Reshaping a minibinder against a DUF4325 domain

The binder covers a mostly helical surface of a DUF4325 domain-containing protein from Fibrobacter sp. UWOV1. Small and medium nonpolar side chains lie here alongside a threonine and an asparagine that offer hydrogen bonds, with lysines, an arginine and acidic residues nearby. The 74-residue minibinder meets this surface with its second and third helices.

Target sequence: MVTIMSEEILNVKKLVGGESAFAPDYAEQIYSKAEDSIRNKKKITIDFSEINVCPTAFLNIAIGRLFANFSLEQIKEFVILKIPENQTSKFNLVVSVAKEKFKGEH

Starting binder: QDFYKENEGFYGFTEKDLPILAQMPDKGLLLRILENAYFNAIKNGASPELIKAIAKLNIDATFDYIEEVKKKRQ

Predicted complex (target, then binder):
Amino acid sequence: MVTIMSEEILNVKKLVGGESAFAPDYAEQIYSKAEDSIRNKKKITIDFSEINVCPTAFLNIAIGRLFANFSLEQIKEFVILKIPENQTSKFNLVVSVAKEKFKGEH
Amino acid sequence: QDFYKENEGFYGFTEKDLPILAQMPDKGLLLRILENAYFNAIKNGASPELIKAIAKLNIDATFDYIEEVKKKRQ
């Protein structure tokens, strides 16, 4: 039982067709996949490692919105983020602001 | 009138200007302005408070934009 299917990986470069992730419809698709994984109690890795340009709004839709519907514990258990080093500060800021915005909505 | 050209530095992003920007009708344009503001704030070593204020407006504008798109598709 050696399968790639034992771990779900969402490669963002493959999804968007390039190194720039900005179109909202793709952010919605990432959110929907993450939501489905949490609700089905399955792990997903969302791989941003090959993305050079990723606006704050894209991350708000794709990742920040999870905090509107799920607890930090649920998100940490099922959603693994691979983040390039040059974008770590932006990702941390997006998460911090989302946690504040959606406080008490779990 | 061209008085915005003469005052381009006047409309730089301070924390006091953010509520005015929040009123922009075109939320897609607002998101682009805020991303540039974030980038410039980082490059220029702006205070953590200003950087966070820009991010707080961005997340609010993000979901306003999504709401606009949903209404247009109905």
């Amino acid at each position: 039982m050696v399968t790639i299917m034992s771990e779900e990986i969402l490669n963002v470069k493959k999804l968007v067709g390039g190194e720039s992730a900005f179109a909202p419809d793709y952010a919605e698709q990432i959110y929907s996949k993450a939501e489905d994984s949490i609700r089905n109690k399955k792990k997903i890795t969302i791989d941003f490692s090959e993305i050079n340009v990723c606006p704050t709004a894209f991350l708000n839709i794709a990742i920040g919105r999870l905090f509107a519907n799920f607890s930090l514990e649920q998100i940490k258990e099922f959603v693994i983020l691979k983040i390039p080093e040059n974008q770590t500060s932006k990702f941390n800021l997006v998460v911090s602001v989302a946690k504040e915005k959606f406080k008490g909505e779990h | 009138q061209d008085f915005y050209k003469e005052n381009e530095g006047f409309y730089g992003f301070t924390e006091k200007d953010l509520p005015i920007l929040a009123q922009m009708p075109d939320k897609g344009l607002l998101l682009r302005i805020l991303e540039n503001a974030y980038f410039n704030a980082i490059k220029n070593g702006a205070s953590p408070e200003l950087i966070k204020a820009i991010a707080k407006l961005n997340i609010d504008a993000t979901f306003d934009y999504i709401e606009e798109v949903k209404k247009k598709r109905q």

All structures and binding effects described here are computed predictions, not laboratory measurements. Each variant is built on the parent sequence, the best design up to that point, and compared with it. Replacements are always in the binder, and residues of the other chain are marked as the target's.

1. Phe63Asn replaces an aromatic ring on the third helix that rests against target Arg65 and Phe102. Predicted affinity falls sharply, and the complex cannot be modelled reliably. A small polar amide probably cannot cover the nonpolar surface that the ring does, so Phe63 stays.

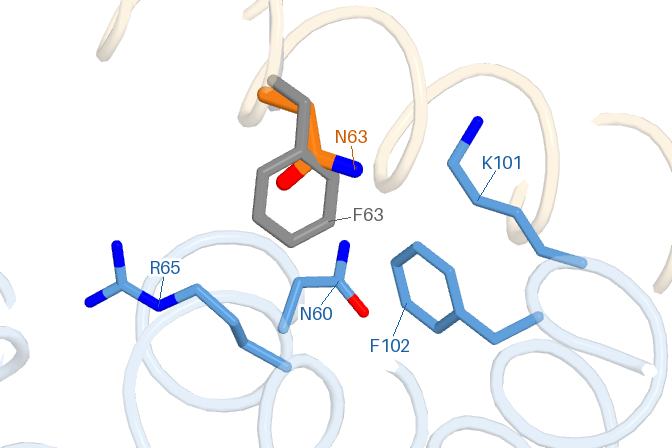
Phe63Asn overlaid on the parent's pose near target Arg65 and Phe102, with the old side chain gray, the new one orange and target residues blue. The close-ups each come from a single predicted structure, whose polar contacts are dashed; a bond that most other predictions lack is treated as absent in the text.

2. Tyr38Glu changes a second-helix residue that lies against target Lys90 and Leu93. Predicted affinity rises. Glu38 hydrogen-bonds to target Thr56, while binder Glu35 gives up its bond to that side chain. An acid plausibly suits a spot between a hydroxyl and a lysine better than a bulky ring does. This variant becomes the parent sequence.

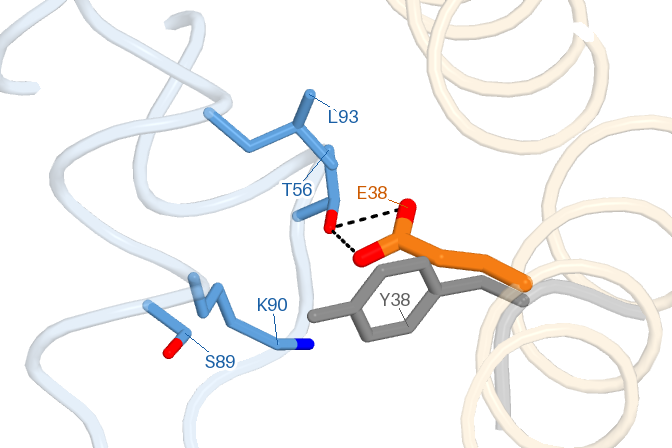
Tyr38Glu with target Thr56, Lys90 and Leu93.

3. Glu35Ile/Ile59Leu/Phe63Tyr alters Phe63 and two other well-connected residues. Glu35 touches target Pro55, hydrogen-bonds to the Thr56 backbone and pairs with Lys90, while binder Ile59 nestles among target Asn60, Val97, Ala98 and Lys101. The variant scores far below the parent, with no trustworthy binding mode. Isoleucine cannot make the polar bonds of Glu35, which may matter, but the three effects cannot be separated.

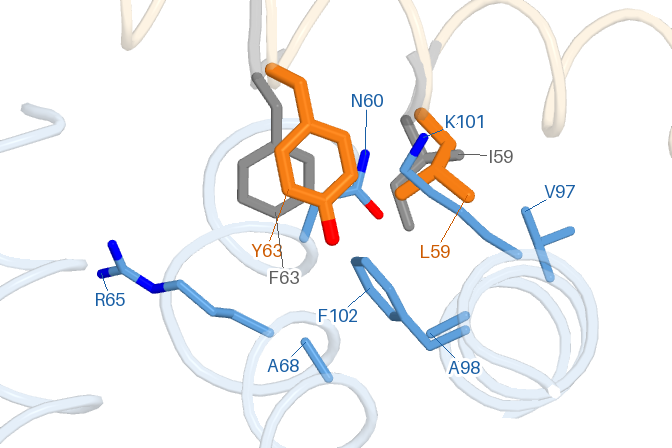
Ile59Leu and Phe63Tyr on the parent's pose, near target Asn60, Arg65, Val97 and Phe102.

4. Glu35Met/Phe63Lys/Arg73Ile changes Glu35 and Phe63 again, along with the arginine that forms a salt bridge to target Asp25. Predicted affinity drops steeply, and the binder's placement is uncertain. Two charge pairs become impossible and a lysine is put where it would face target Arg65; any of these could contribute.

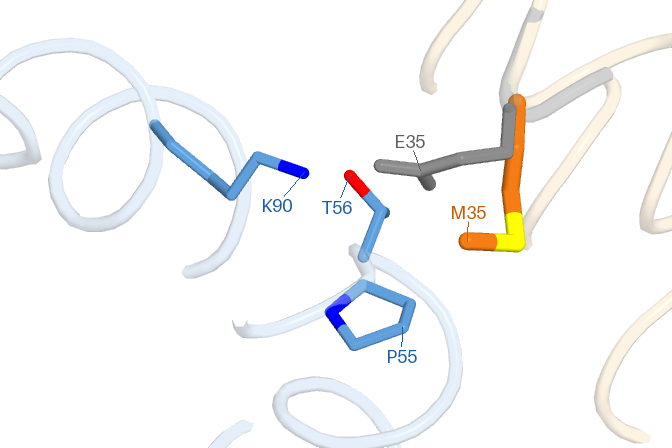
Glu35Met on the parent's pose, with target Pro55, Thr56 and Lys90.

5. Ile59Leu/Tyr65Asp/Arg73Lys combines a change beside target Val97 and Ala98 with replacements of the tyrosine that grazes target Pro24 and the arginine paired with target Asp25. It scores well below the parent. Leu59 keeps all the neighbors of isoleucine, and Glu38 gains a salt bridge to target Lys90. However, Asp65 and Lys73 make no lasting contact, and binder Ile66 leaves target Ile61, which suggests that the end of the third helix loses its hold.

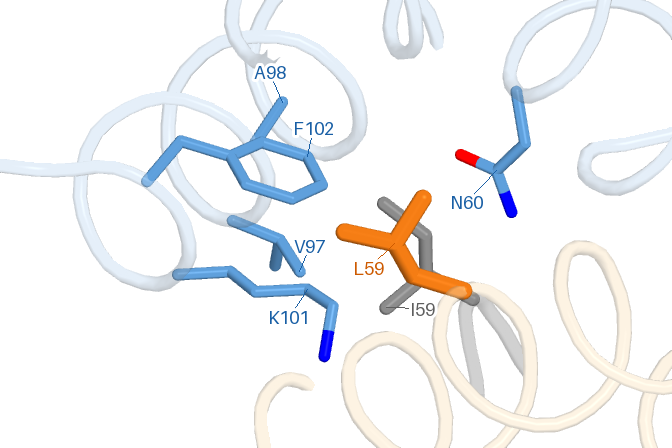
Ile59Leu among target Asn60, Val97, Ala98 and Lys101.

6. Glu38Leu/Thr62Ile/Arg73Asn replaces the partners of target Thr56 and Asp25, together with Thr62, which sits against target Ala57, Asn60 and Ile61 and hydrogen-bonds to that asparagine. A large fall in predicted affinity follows, and no dependable complex emerges. Nonpolar side chains at 38 and 62 cannot supply the old hydrogen bonds, though no one replacement can be singled out.

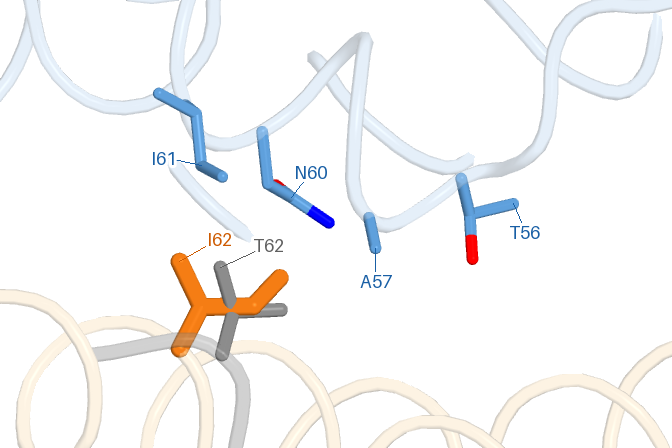
Thr62Ile with target Thr56, Ala57, Asn60 and Ile61.

7. Glu38Val changes only the acid bonded to target Thr56. This variant scores far below the parent. Val38 merely brushes target Thr56 and Leu93. Binder Glu35 regains its bond to target Thr56 and binder Ile51 reaches target Leu93, but binder Asn58 slips off the threonine. Valine seems too short to pack as tyrosine does, and it lacks the polar tip of glutamate.

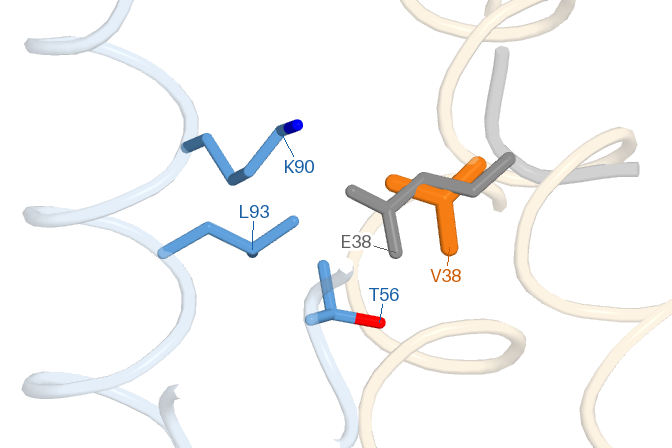
Glu38Val with target Thr56, Lys90 and Leu93.

8. Lys56Glu reverses the charge of a third-helix residue that leans on target Val97 and pairs with target Glu100. Predicted affinity is essentially unchanged. Glu56 still touches the valine but now sits near a like charge. Elsewhere, Glu38 pairs with target Lys90 and Ile66 reaches target Arg65, while Thr62 loses its hydrogen bond. The original salt bridge appears dispensable, perhaps because water competes for exposed charges. The parent is kept.

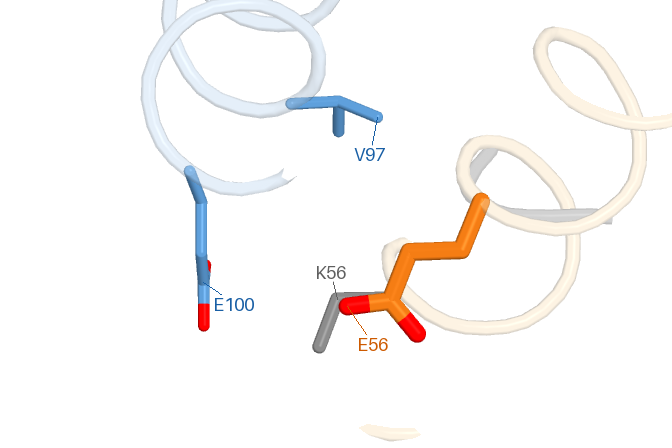
Lys56Glu with target Val97 and Glu100.

9. Ile59Glu puts an acid in place of the side chain surrounded by target Asn60, Val97, Ala98 and Lys101. Predicted affinity falls a long way, leaving no credible bound structure. Despite the nearby lysine, the likely cost is stripping water from a charged group to press it against valine and alanine.

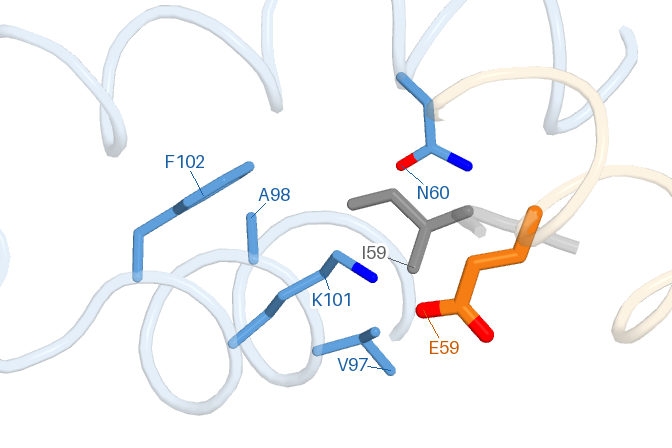
Ile59Glu among target Asn60, Val97, Ala98 and Lys101.

10. Leu31Trp enlarges a second-helix residue that rests on target Ala57. The variant scores far below the parent and cannot be placed with confidence. Leucine already reaches this small target side chain, so there may be no room for an indole ring.

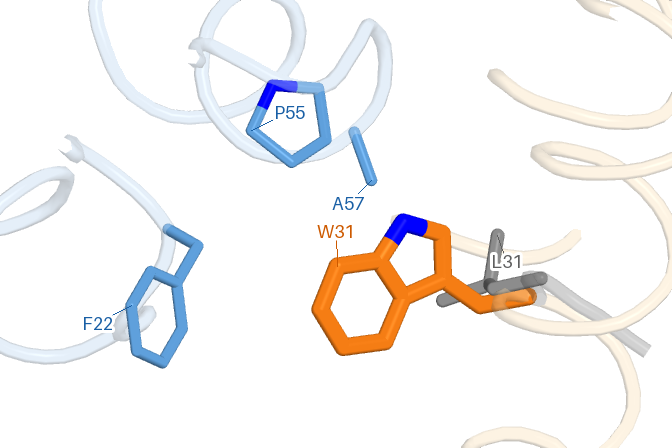
Leu31Trp with target Phe22, Pro55 and Ala57.

11. Leu31Ile/Glu38Asn/Phe63Tyr makes modest changes to the residues that meet target Ala57, Thr56 and the Arg65 and Phe102 pair, respectively. Predicted affinity falls heavily, and the modelled arrangement is unreliable. Shifted branching, a shorter uncharged side chain and an added hydroxyl could each disturb the fit. Both variants with Tyr63 fare poorly so far, but neither isolates it.

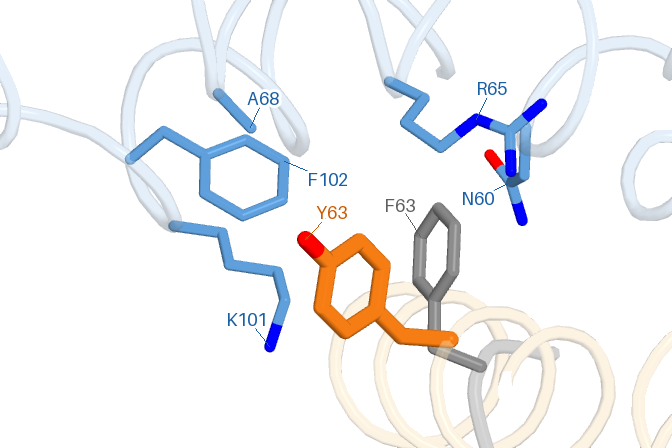
Phe63Tyr with target Arg65, Ala68 and Phe102.

12. Lys56His/Ile59Glu/Asp60Thr changes the isoleucine beside target Val97 and Ala98, plus two residues that form salt bridges with target Glu100 and Lys101. It scores far below the parent, without a convincing pose. Ile59Glu does similar damage alone, so little can be learned about the other two replacements.

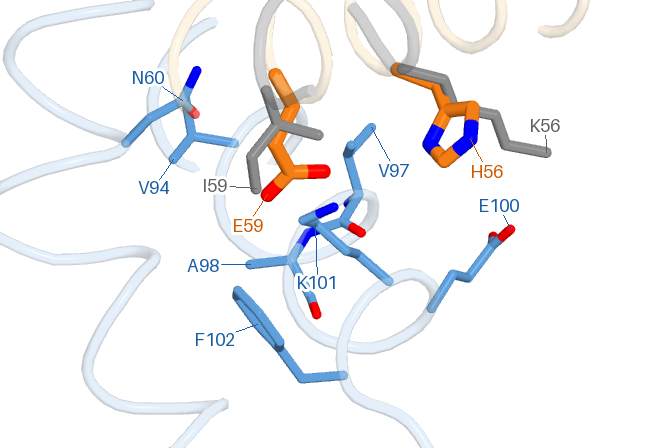
Ile59Glu and Lys56His on the parent's pose, near target Val97, Ala98, Glu100 and Lys101.

13. Glu15Leu/Lys56Glu/Ile59Leu joins a first-helix position that has no stable target contact to the two positions touching target Val97. The variant scores above the parent. Leu15 stays off the target, Glu56 again lies near target Glu100, and Leu59 keeps the contacts of isoleucine. Glu38 pairs with target Lys90, binder Tyr65 settles on target Pro24 and Ile66 reaches target Arg65, although Thr62 loses its hydrogen bond. The third helix may seat better, but no single replacement can be credited. All three enter the parent sequence.

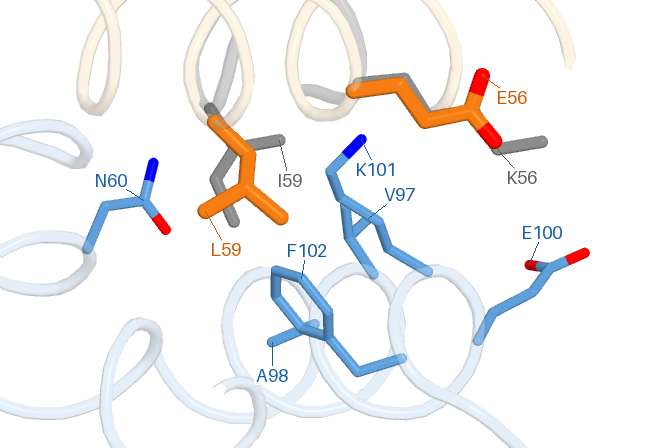
Ile59Leu and Lys56Glu with target Val97, Ala98, Glu100 and Lys101.

14. Tyr65Trp enlarges the binder ring now resting on target Pro24. Predicted affinity holds about level. Tryptophan keeps that contact and extends to target Ile61, so there is apparently room for it, but the extra contact brings no clear benefit. The parent is unchanged.

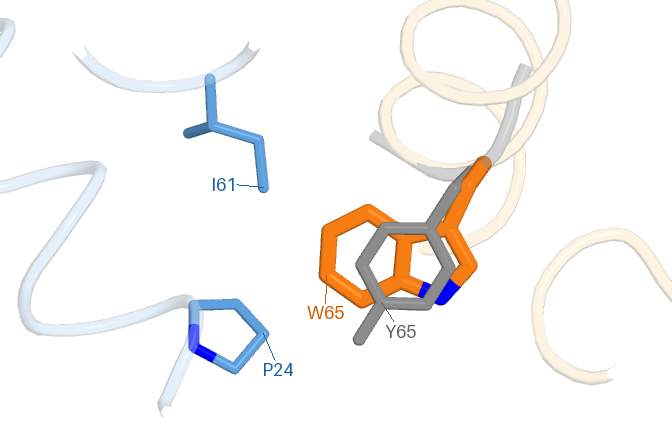
Tyr65Trp with target Pro24 and Ile61.

15. Ile42Val/Asp60Glu/Ile66Met changes a second-helix residue with no persistent target contact, the acid paired with target Lys101, and the isoleucine against target Ile61 and Arg65. It scores about the same as the parent and is not kept. Val42 remains off the target, Glu60 holds the salt bridge while also lying along the lysine, Met66 keeps both neighbors, and Thr62 recovers its hydrogen bond. Preserving charge and nonpolar character probably explains the tolerance.

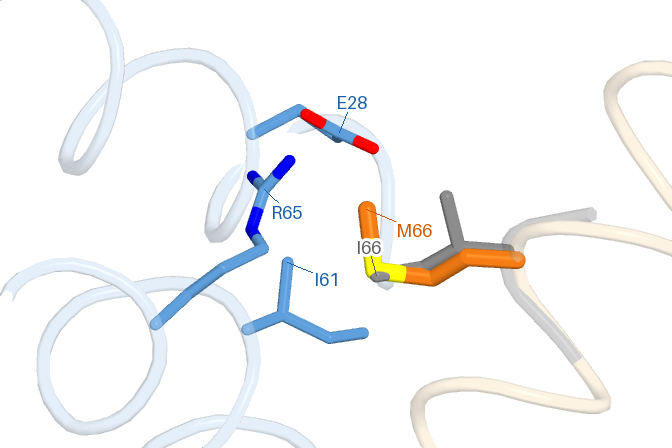
Ile66Met with target Glu28, Ile61 and Arg65.

16. Asn58His/Asp60Ser/Tyr65Phe replaces an asparagine that touches target Thr56 and hydrogen-bonds to target Asn60, along with the partners of target Lys101 and Pro24. Predicted affinity falls markedly. His58 lies against target Thr56 and Ala57 without the hydrogen bond, Ser60 loses touch with the target, and Phe65 stays on the proline. Glu38 also loses its salt bridge. These polar losses plausibly outweigh the hydrogen bond that Thr62 regains.

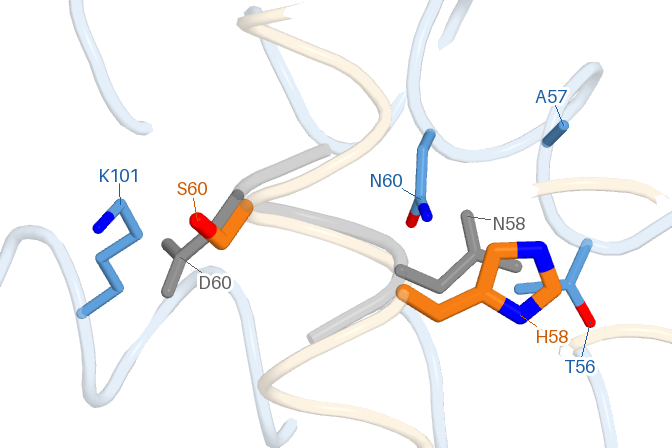
Asn58His and Asp60Ser with target Thr56, Ala57, Asn60 and Lys101.

17. Glu38Arg/Leu59Met/Arg73Ala changes the acid linked to target Thr56 and Lys90, the leucine beside target Val97 and Ala98, and the partner of target Asp25. The result scores far below the parent. Arg38 still bonds to the threonine but brings a positive charge close to the lysine. Met59 keeps the same neighbors, Ala73 has none on the target, and binder Tyr65 and Ile66 lose target Pro24 and Arg65, respectively. Repulsion and a looser helix end may both contribute.

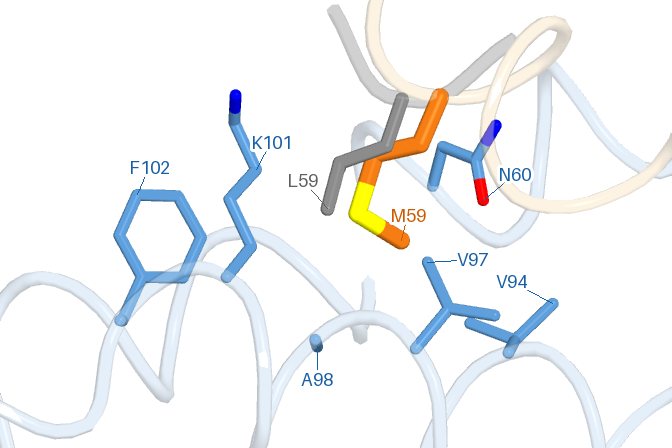
Leu59Met among target Asn60, Val94, Val97, Ala98 and Lys101.

18. Leu59Met alone changes the residue held among target Asn60, Val97, Ala98 and Lys101. Predicted affinity falls, though less than with the preceding triple replacement. Methionine touches the same four residues, while Glu38 loses its salt bridge and Thr62 regains its hydrogen bond. The local contacts do not explain the decline; a flexible, unbranched chain may fit less snugly. Leucine stays.

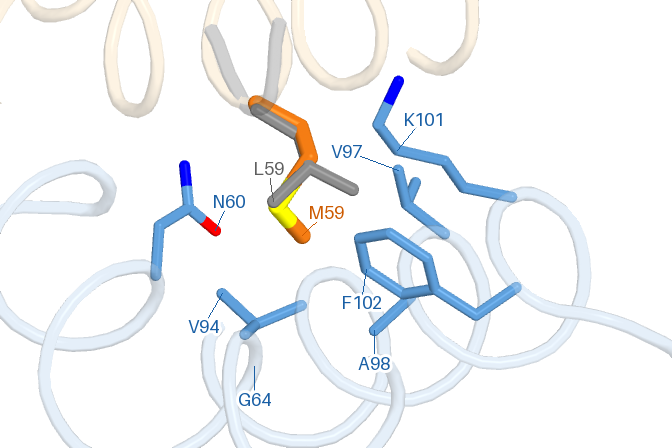
Leu59Met with target Asn60, Gly64, Val97, Ala98 and Lys101.

19. Gly12Ser/Tyr65Trp/Ile66Met changes a loop glycine with no regular target contact, the ring on target Pro24, and the isoleucine against target Ile61 and Arg65. Predicted affinity rises, and all three replacements are kept. Trp65 spans target Pro24 and Ile61, Met66 touches only target Arg65, and Thr62 again bonds to target Asn60. Ser12 stays off the target. Trp65 and Met66 each appear earlier without a gain, so the two may work together, or serine may steady the loop.

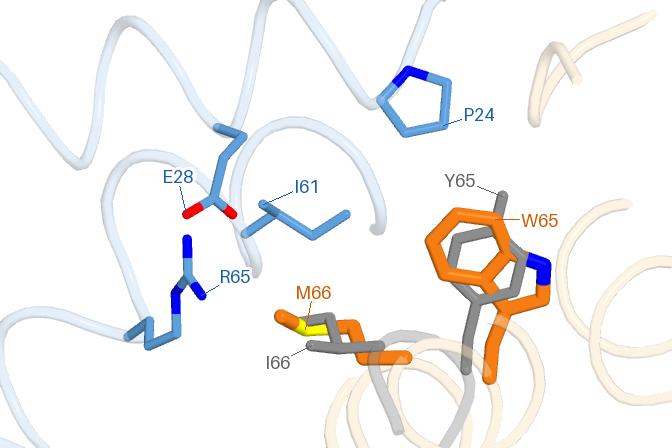
Ile66Met and Tyr65Trp with target Pro24, Glu28, Ile61 and Arg65.

Variant 19 is the best design overall. It carries Gly12Ser/Glu15Leu/Tyr38Glu/Lys56Glu/Ile59Leu/Tyr65Trp/Ile66Met and scores far above the starting binder. Its interface is predicted with confidence and also includes binder Tyr4, lying against target Phe22 and Pro55.

Final binder: QDFYKENEGFYSFTLKDLPILAQMPDKGLLLRILENAEFNAIKNGASPELIKAIAELNLDATFDWMEEVKKKRQ

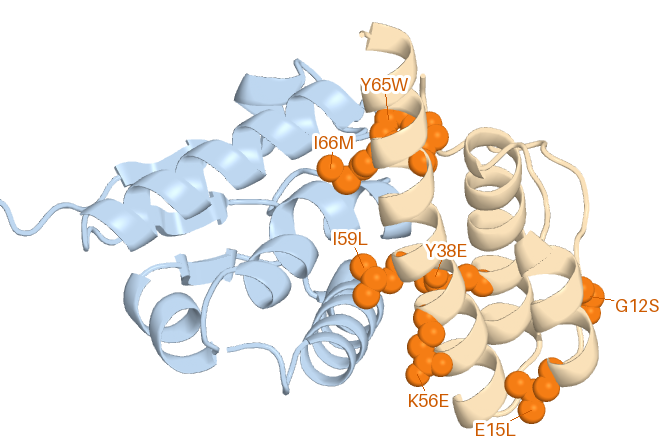
The whole final complex, with the target pale blue, the binder pale orange and side chains that differ from the start as orange spheres.

On this target, the predictions favor well-fitted nonpolar side chains supported by specific polar ones. Binder position 59 suits leucine or isoleucine against target Val97 and Ala98, position 63 phenylalanine against target Arg65 and Phe102, and position 31 leucine on target Ala57. Position 65 accepts tyrosine or tryptophan over target Pro24, with isoleucine or methionine beside it at 66.

Among the polar contacts, the clearest preference is for glutamate at binder position 38, facing target Thr56 and Lys90. The best design also retains Glu35 beside those residues, Asn58 and Thr62 bonded to target Asn60, and an acid at 60 for target Lys101, although these are only ever varied in combination. Position 56 tolerates either charge.

The predictions argue against a charge or methionine at 59, a small polar residue at 63, a bulky ring at 31 and valine at 38. Every variant that replaces Arg73 also scores poorly, but always with other changes, so keeping it is only a precaution.